# Side-chain changes in a minibinder against a Cytophagales protein

The target is a putative restriction endonuclease domain-containing protein from Cytophagales, and the chain used here may be one domain of it.

Target sequence: MTAFTEQIDAEAEYLLERGKPMPSKNHSKLESRLARLLGNDYEEKYDIYVELSLELNTGRATPDLCLFTPEVSDWLEDEIRVKNAPLGVIEIVSPKQSTQELVDKLDLYFGAGVLSCWIVIPTFKMINIFHTKHDYKTFMNGELLDEKLGIRLNLEEVFK

The binder is an 84-residue minibinder that starts from this sequence: MSLSRTRRLVVRVNVDTFEVEIVDAELDPDDLELVAFASLDGDDVYVNVGVYHKSTGRAAAYPVTASLADVVDDRVTVEIQVDD

The target site spans helical residues (T99, L102, V103, T123, F124), strand residues (I121, M126, N128, F130, Y136, T138) and loop residues (P95, K133, H134, M140). All structures and outcomes here are computed predictions, with no experimental check.

Each candidate is built from and compared with the reference, the leading design at that point, which is initially the starting sequence. Changes always refer to binder residues.

## F18S+F37W+Y52H+A61I

All four positions lie in binder strands. F18 rests against target V103 and F130, and F37 against target L102, I121, N128, F130 and Y136. Y52 meets target T123 and F124, while A61 grazes target M126 and M140.

Predicted affinity for F18S+F37W+Y52H+A61I is compromised, and the reference stays. The candidate has no reliable placement on the target. Losing the F18 ring or enlarging F37 could disturb the hydrophobic contact, but the four effects cannot be separated.

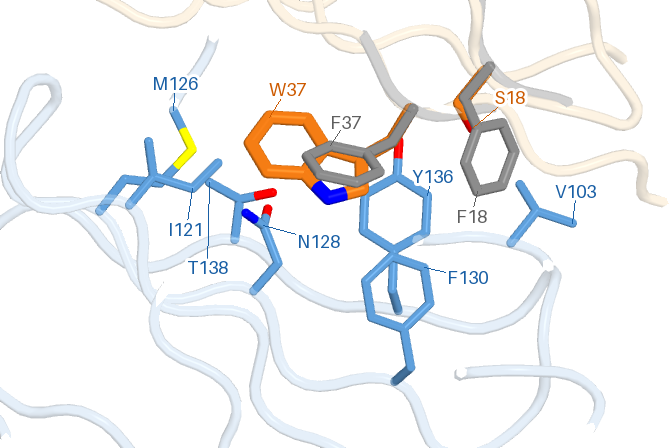
F37W and F18S, overlaid on the reference pose near target V103, I121, F130 and Y136, with old side chains gray, new ones orange and target residues blue. Here and below, any dashes link polar atoms that lie close in one sampled model; the text goes by what most predictions agree on, which may be fewer bonds.

## D16E

Binder loop residue D16 makes a backbone hydrogen bond and a salt bridge with target K133.

The D16E variant's modelled grip is tighter than before, and it becomes the reference. E16 keeps both interactions, and binder V35 gains contact with target M126. The extra methylene may let the carboxylate reach the lysine while the binder settles more comfortably.

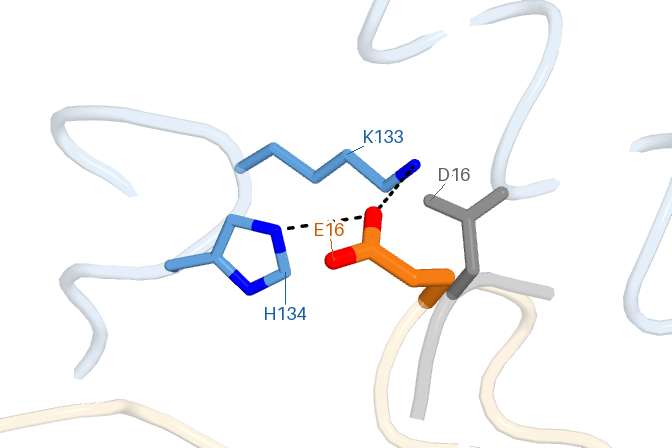
D16E beside target K133 and H134.

## Y52E

Y52, in the binder's fourth strand, lies against target T123 and F124.

Y52E sharply decreases the binder's predicted affinity and is dropped. No dependable bound arrangement emerges. Glutamate probably offers too little surface to cover target F124, and it brings a carboxylate that is costly to shield from water.

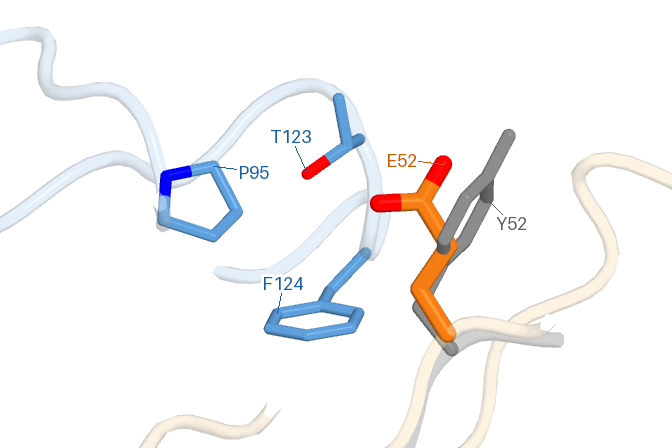
Y52E with target P95, T123 and F124.

## F37L

F37, in the third strand, sets its ring among target L102, I121, N128, F130 and Y136, and its backbone hydrogen-bonds to Y136.

F37L appears strongly unfavorable to predicted binding, so F37 stays. The binder's position becomes uncertain. Leucine is hydrophobic but smaller and branched, and likely cannot fill the space that a flat ring occupies between the target's aromatic residues.

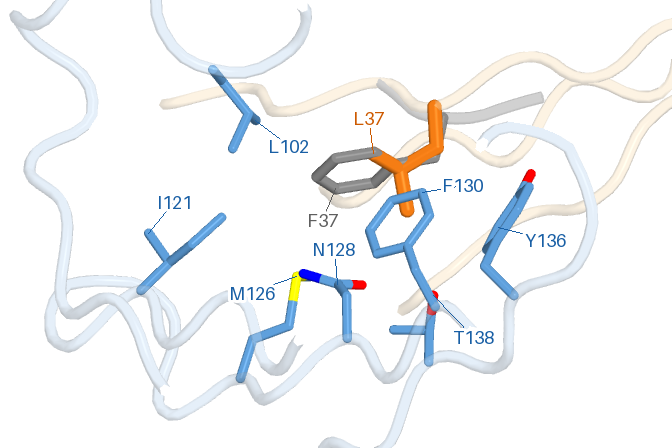
F37L amid target L102, I121, N128, F130 and Y136.

## V15L

V15 sits in the binder loop just before E16 and only brushes target H134.

With V15L introduced, binding is predicted to weaken greatly, and the change is discarded. The complex is not confidently modelled. So faint an original contact does not explain the loss, though leucine might alter the loop that presents E16.

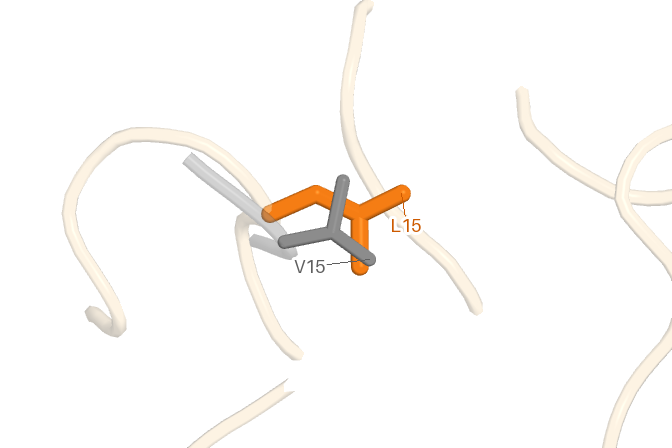
V15L, with no target residue near enough to be drawn.

## V35E

V35, in the third strand, nestles against target I121, F124 and M126.

Predicted affinity for V35E is severely compromised, and valine is retained. The candidate finds no convincing docked position. The likely cause is a charge placed among nonpolar side chains, where nothing replaces the water it must shed.

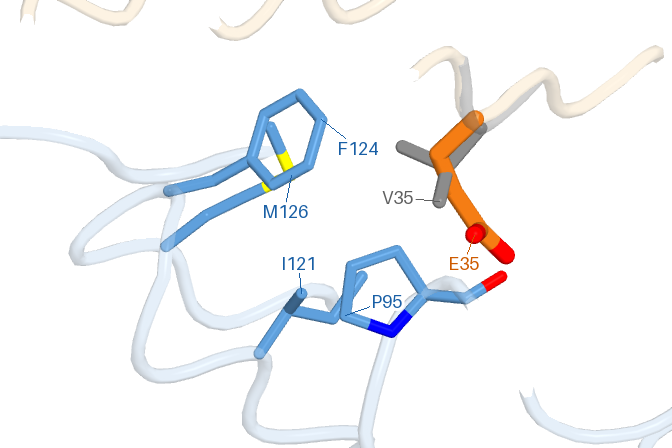
V35E facing target P95, I121, F124 and M126.

## F37M

This change again replaces the binder ring that touches target L102, I121, N128, F130 and Y136.

The F37M variant's computed grip is much looser than before, leaving the reference in place. Its placement is also unreliable. With both flexible methionine and branched leucine faring poorly, hydrophobicity alone seems insufficient, and the shape of phenylalanine probably matters.

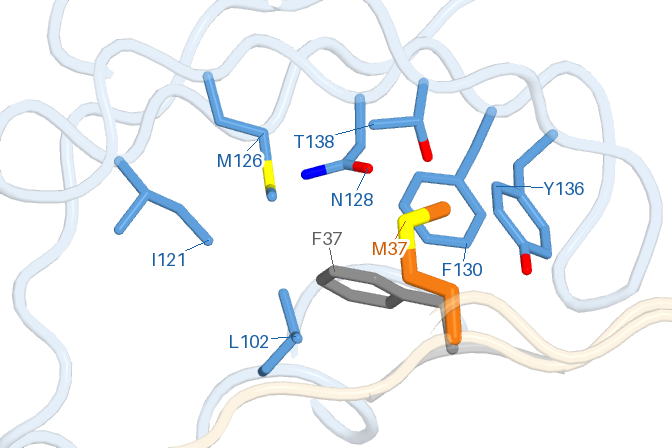
F37M, overlaid on the reference pose, among target I121, N128, F130 and Y136.

## A38H

A38, in the third strand, makes only glancing contact with target K133, H134 and Y136.

A38H greatly decreases the binder's expected affinity and is not kept. No trustworthy pose results. The neighboring F37 backbone already bonds to the target, so the chains run close here and may leave no room for a ring.

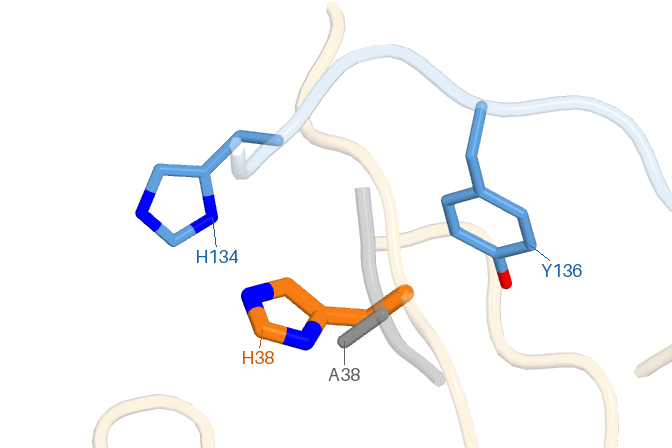
A38H, overlaid on the reference pose, next to target H134 and Y136.

## N48T

N48, in the fourth strand, touches target Y136 and hydrogen-bonds to target T138.

N48T appears strongly favorable to predicted binding and joins D16E in the reference. T48 hydrogen-bonds to target Y136, including through the backbone, and lies against both Y136 and T138, giving up the hydrogen bond to the latter. Binder L40 gains contact with target H134, while F37 loses target L102. Threonine suits a strand, and its hydroxyl and methyl groups plausibly match this partly polar, partly aromatic surface.

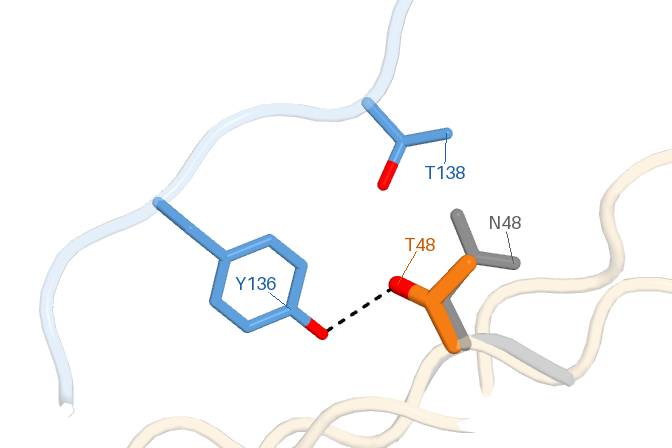
N48T with target Y136 and T138.

## A61T

A61, in the fifth strand, now rests against target M140.

If A61T is introduced, binding is expected to weaken, so alanine stays. T61 still touches M140, and the contacts give no clear explanation. A larger, partly polar side chain may simply sit less well beside the methionine.

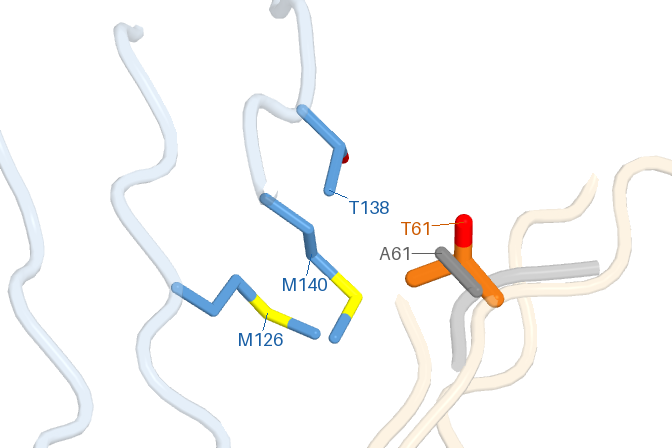
A61T near target M126, T138 and M140.

## A38F

In the current reference, binder A38 makes a backbone hydrogen bond to target H134.

Predicted affinity for A38F is heavily compromised, and the candidate is set aside. F38 touches H134, but the backbone bond disappears, as do the hydrogen bond from binder S39 and the contact from binder L40 to that residue. Together with A38H, this suggests that bulk here pushes the strand away from the target.

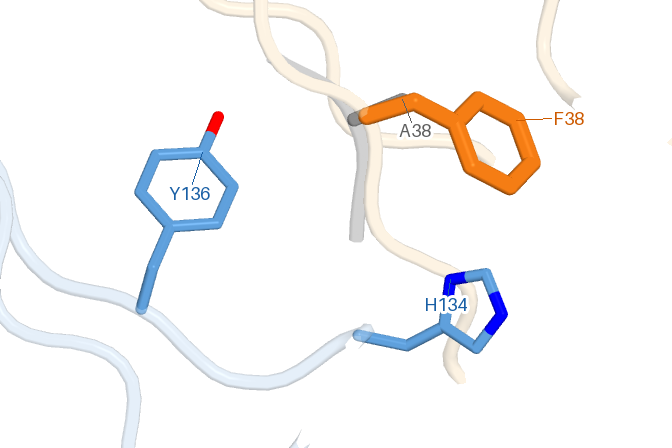
A38F beside target H134 and Y136.

## D44T

D44, in the fourth strand, has no persistent contact with the target.

The D44T variant's modelled grip is about as tight as before, and the reference is unchanged. T44 also stays clear of the target. Binder S39 trades its hydrogen bond to the target H134 backbone for a simple contact. Position 44 probably lies too far from the interface to matter much.

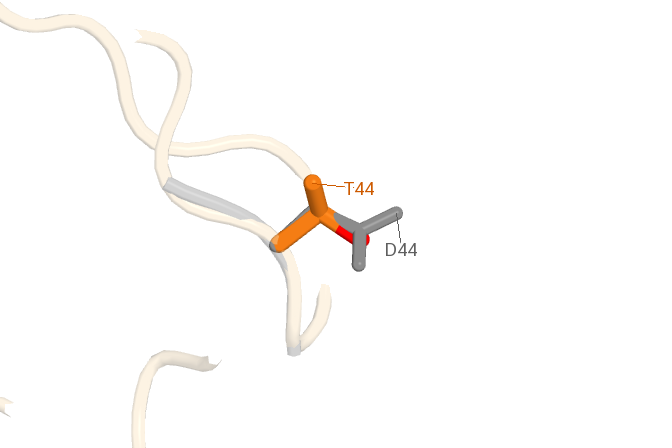
D44T, with no target residue within drawing range.

## E19D+Y52R+V64A+Q81E

Binder E19, in the second strand, now only skims target T99, and Y52 lies against target T123 and F124. V64 and Q81, in the fifth and sixth strands, have no lasting target contact.

Together, E19D+Y52R+V64A+Q81E increases the binder's predicted affinity, and all four changes enter the reference. D19 hydrogen-bonds to T99, R52 keeps the contacts with T123 and F124, and binder E33 gains contact with target P95. A64 and E81 remain off the interface.

Arginine's long chain and flat guanidinium may cover F124 as tyrosine does, in a way glutamate cannot. No single change can be credited with the gain.

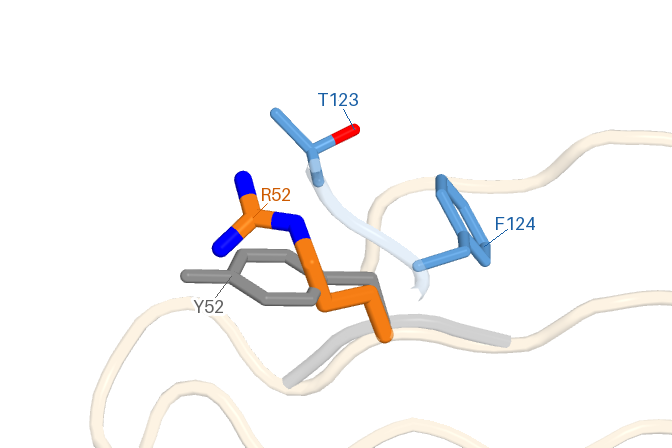
Y52R against target T123 and F124.

## E16D+E33V+Y46R+T48E

Binder E16 has its backbone bond and salt bridge to target K133, and E33, in the third strand, touches target P95 and F124. In the fourth strand, Y46 grazes target Y136, while T48 hydrogen-bonds to Y136 and contacts both Y136 and T138.

This combination appears strongly unfavorable to predicted binding and is dropped. D16 loses the salt bridge, V33 loses P95, and R46 remains marginal. E48 keeps the backbone bond and close contacts but lacks the other hydrogen bond to Y136. Positions 16 and 48 both matter in single changes and are plausible contributors, though neither is isolated here.

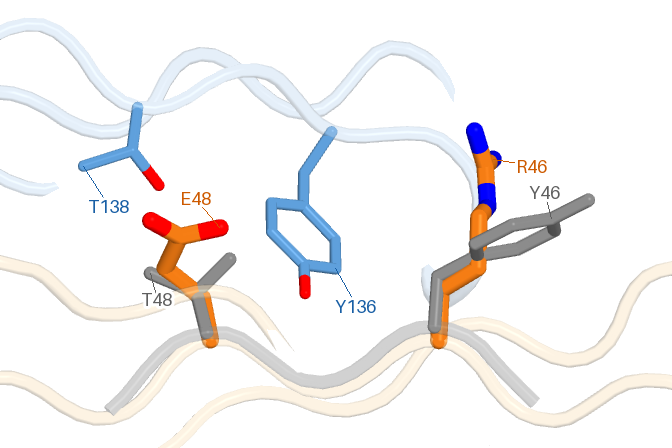
T48E and Y46R near target Y136 and T138.

## S39H

S39, in the third strand, hydrogen-bonds to the backbone of target H134 and touches target Y136.

With S39H introduced, binding is predicted to weaken, and serine is retained. H39 contacts both residues without that hydrogen bond. Binder A38 also loses its backbone bond to H134, and A61 loses target M140. The larger ring probably shifts the binder out of its close fit.

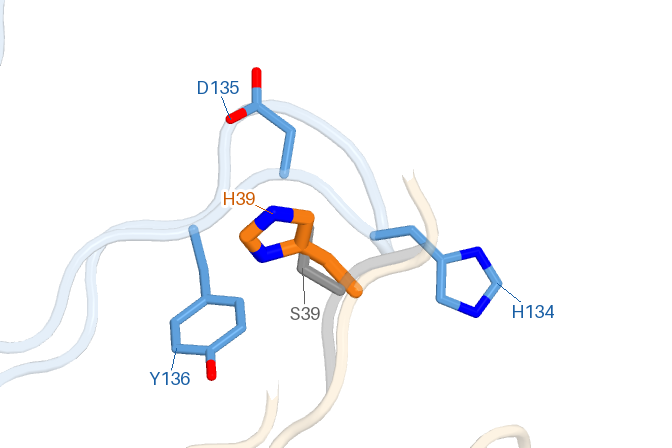
S39H with target H134, D135 and Y136.

## E16D+L40I+A59N+A61P

Binder E16 pairs with target K133, and L40, in the third strand, leans on target H134. In the fifth strand, A59 touches target F124 and A61 touches target M140.

Predicted affinity for E16D+L40I+A59N+A61P is severely compromised, so the reference stands. D16 keeps the salt bridge but loses the backbone bond, and I40 hardly reaches H134. N59 meets F124 and M140, and P61 still meets M140. Binder A38 and S39 lose their hydrogen bonds to H134, and E33 loses target P95.

Proline lacks a backbone NH and may distort the strand, but any of the four changes could contribute.

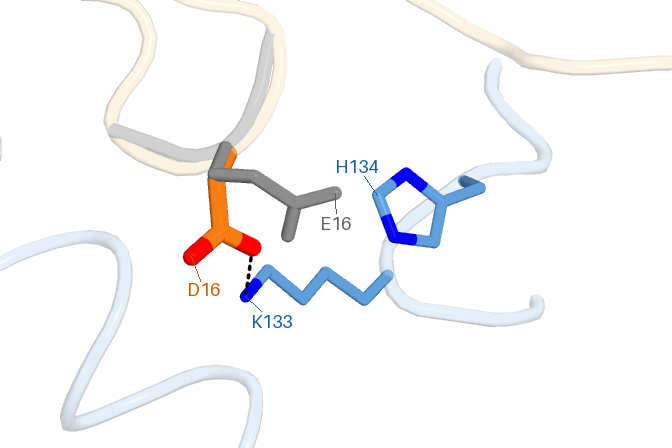
E16D beside target K133 and H134.

## The final design

The best design overall carries D16E+E19D+N48T+Y52R+V64A+Q81E. Its predicted binding is far better than that of the starting sequence, and its interface is modelled with confidence.

Final sequence: MSLSRTRRLVVRVNVETFDVEIVDAELDPDDLELVAFASLDGDDVYVTVGVRHKSTGRAAAYPATASLADVVDDRVTVEIEVDD

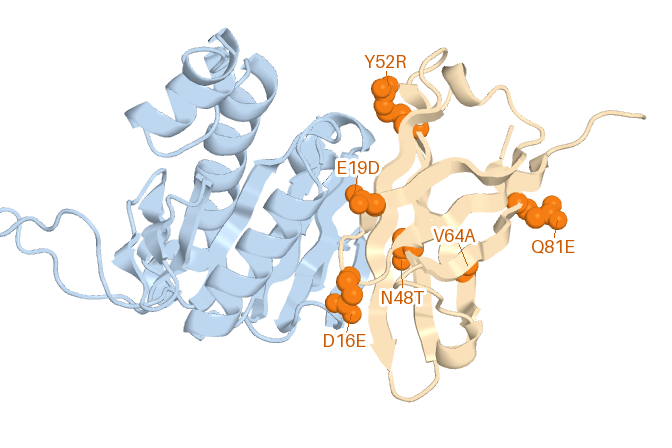
The final complex, with the target pale blue, the binder pale orange and side chains that differ from the start as orange spheres.

## What this target wants from a binder

The predictions favor a hydrophobic center presented on the binder's strands. It consists of phenylalanine at 37 against target I121, N128, F130 and Y136, and valine at 35 against target P95, I121, F124 and M126. Binder F18 adds contact with target V103 and F130, though it is never changed alone.

Around that center, they favor threonine at 48 for target Y136 and T138, and glutamate at 16 for target K133. Small residues at 38 and 39 preserve hydrogen bonds to target H134, with binder L40 alongside. Position 52 appears to need a large side chain, tyrosine or arginine, over target T123 and F124, and alanine at 61 suits target M140. Binder D19 hydrogen-bonds to target T99, although its individual worth is untested.

The predictions argue against glutamate at 35 or 52, leucine or methionine at 37, rings at 38 or 39, leucine at 15 and threonine at 61. Even binder positions with only slight target contact, such as 15 and 38, can be poor places to add bulk.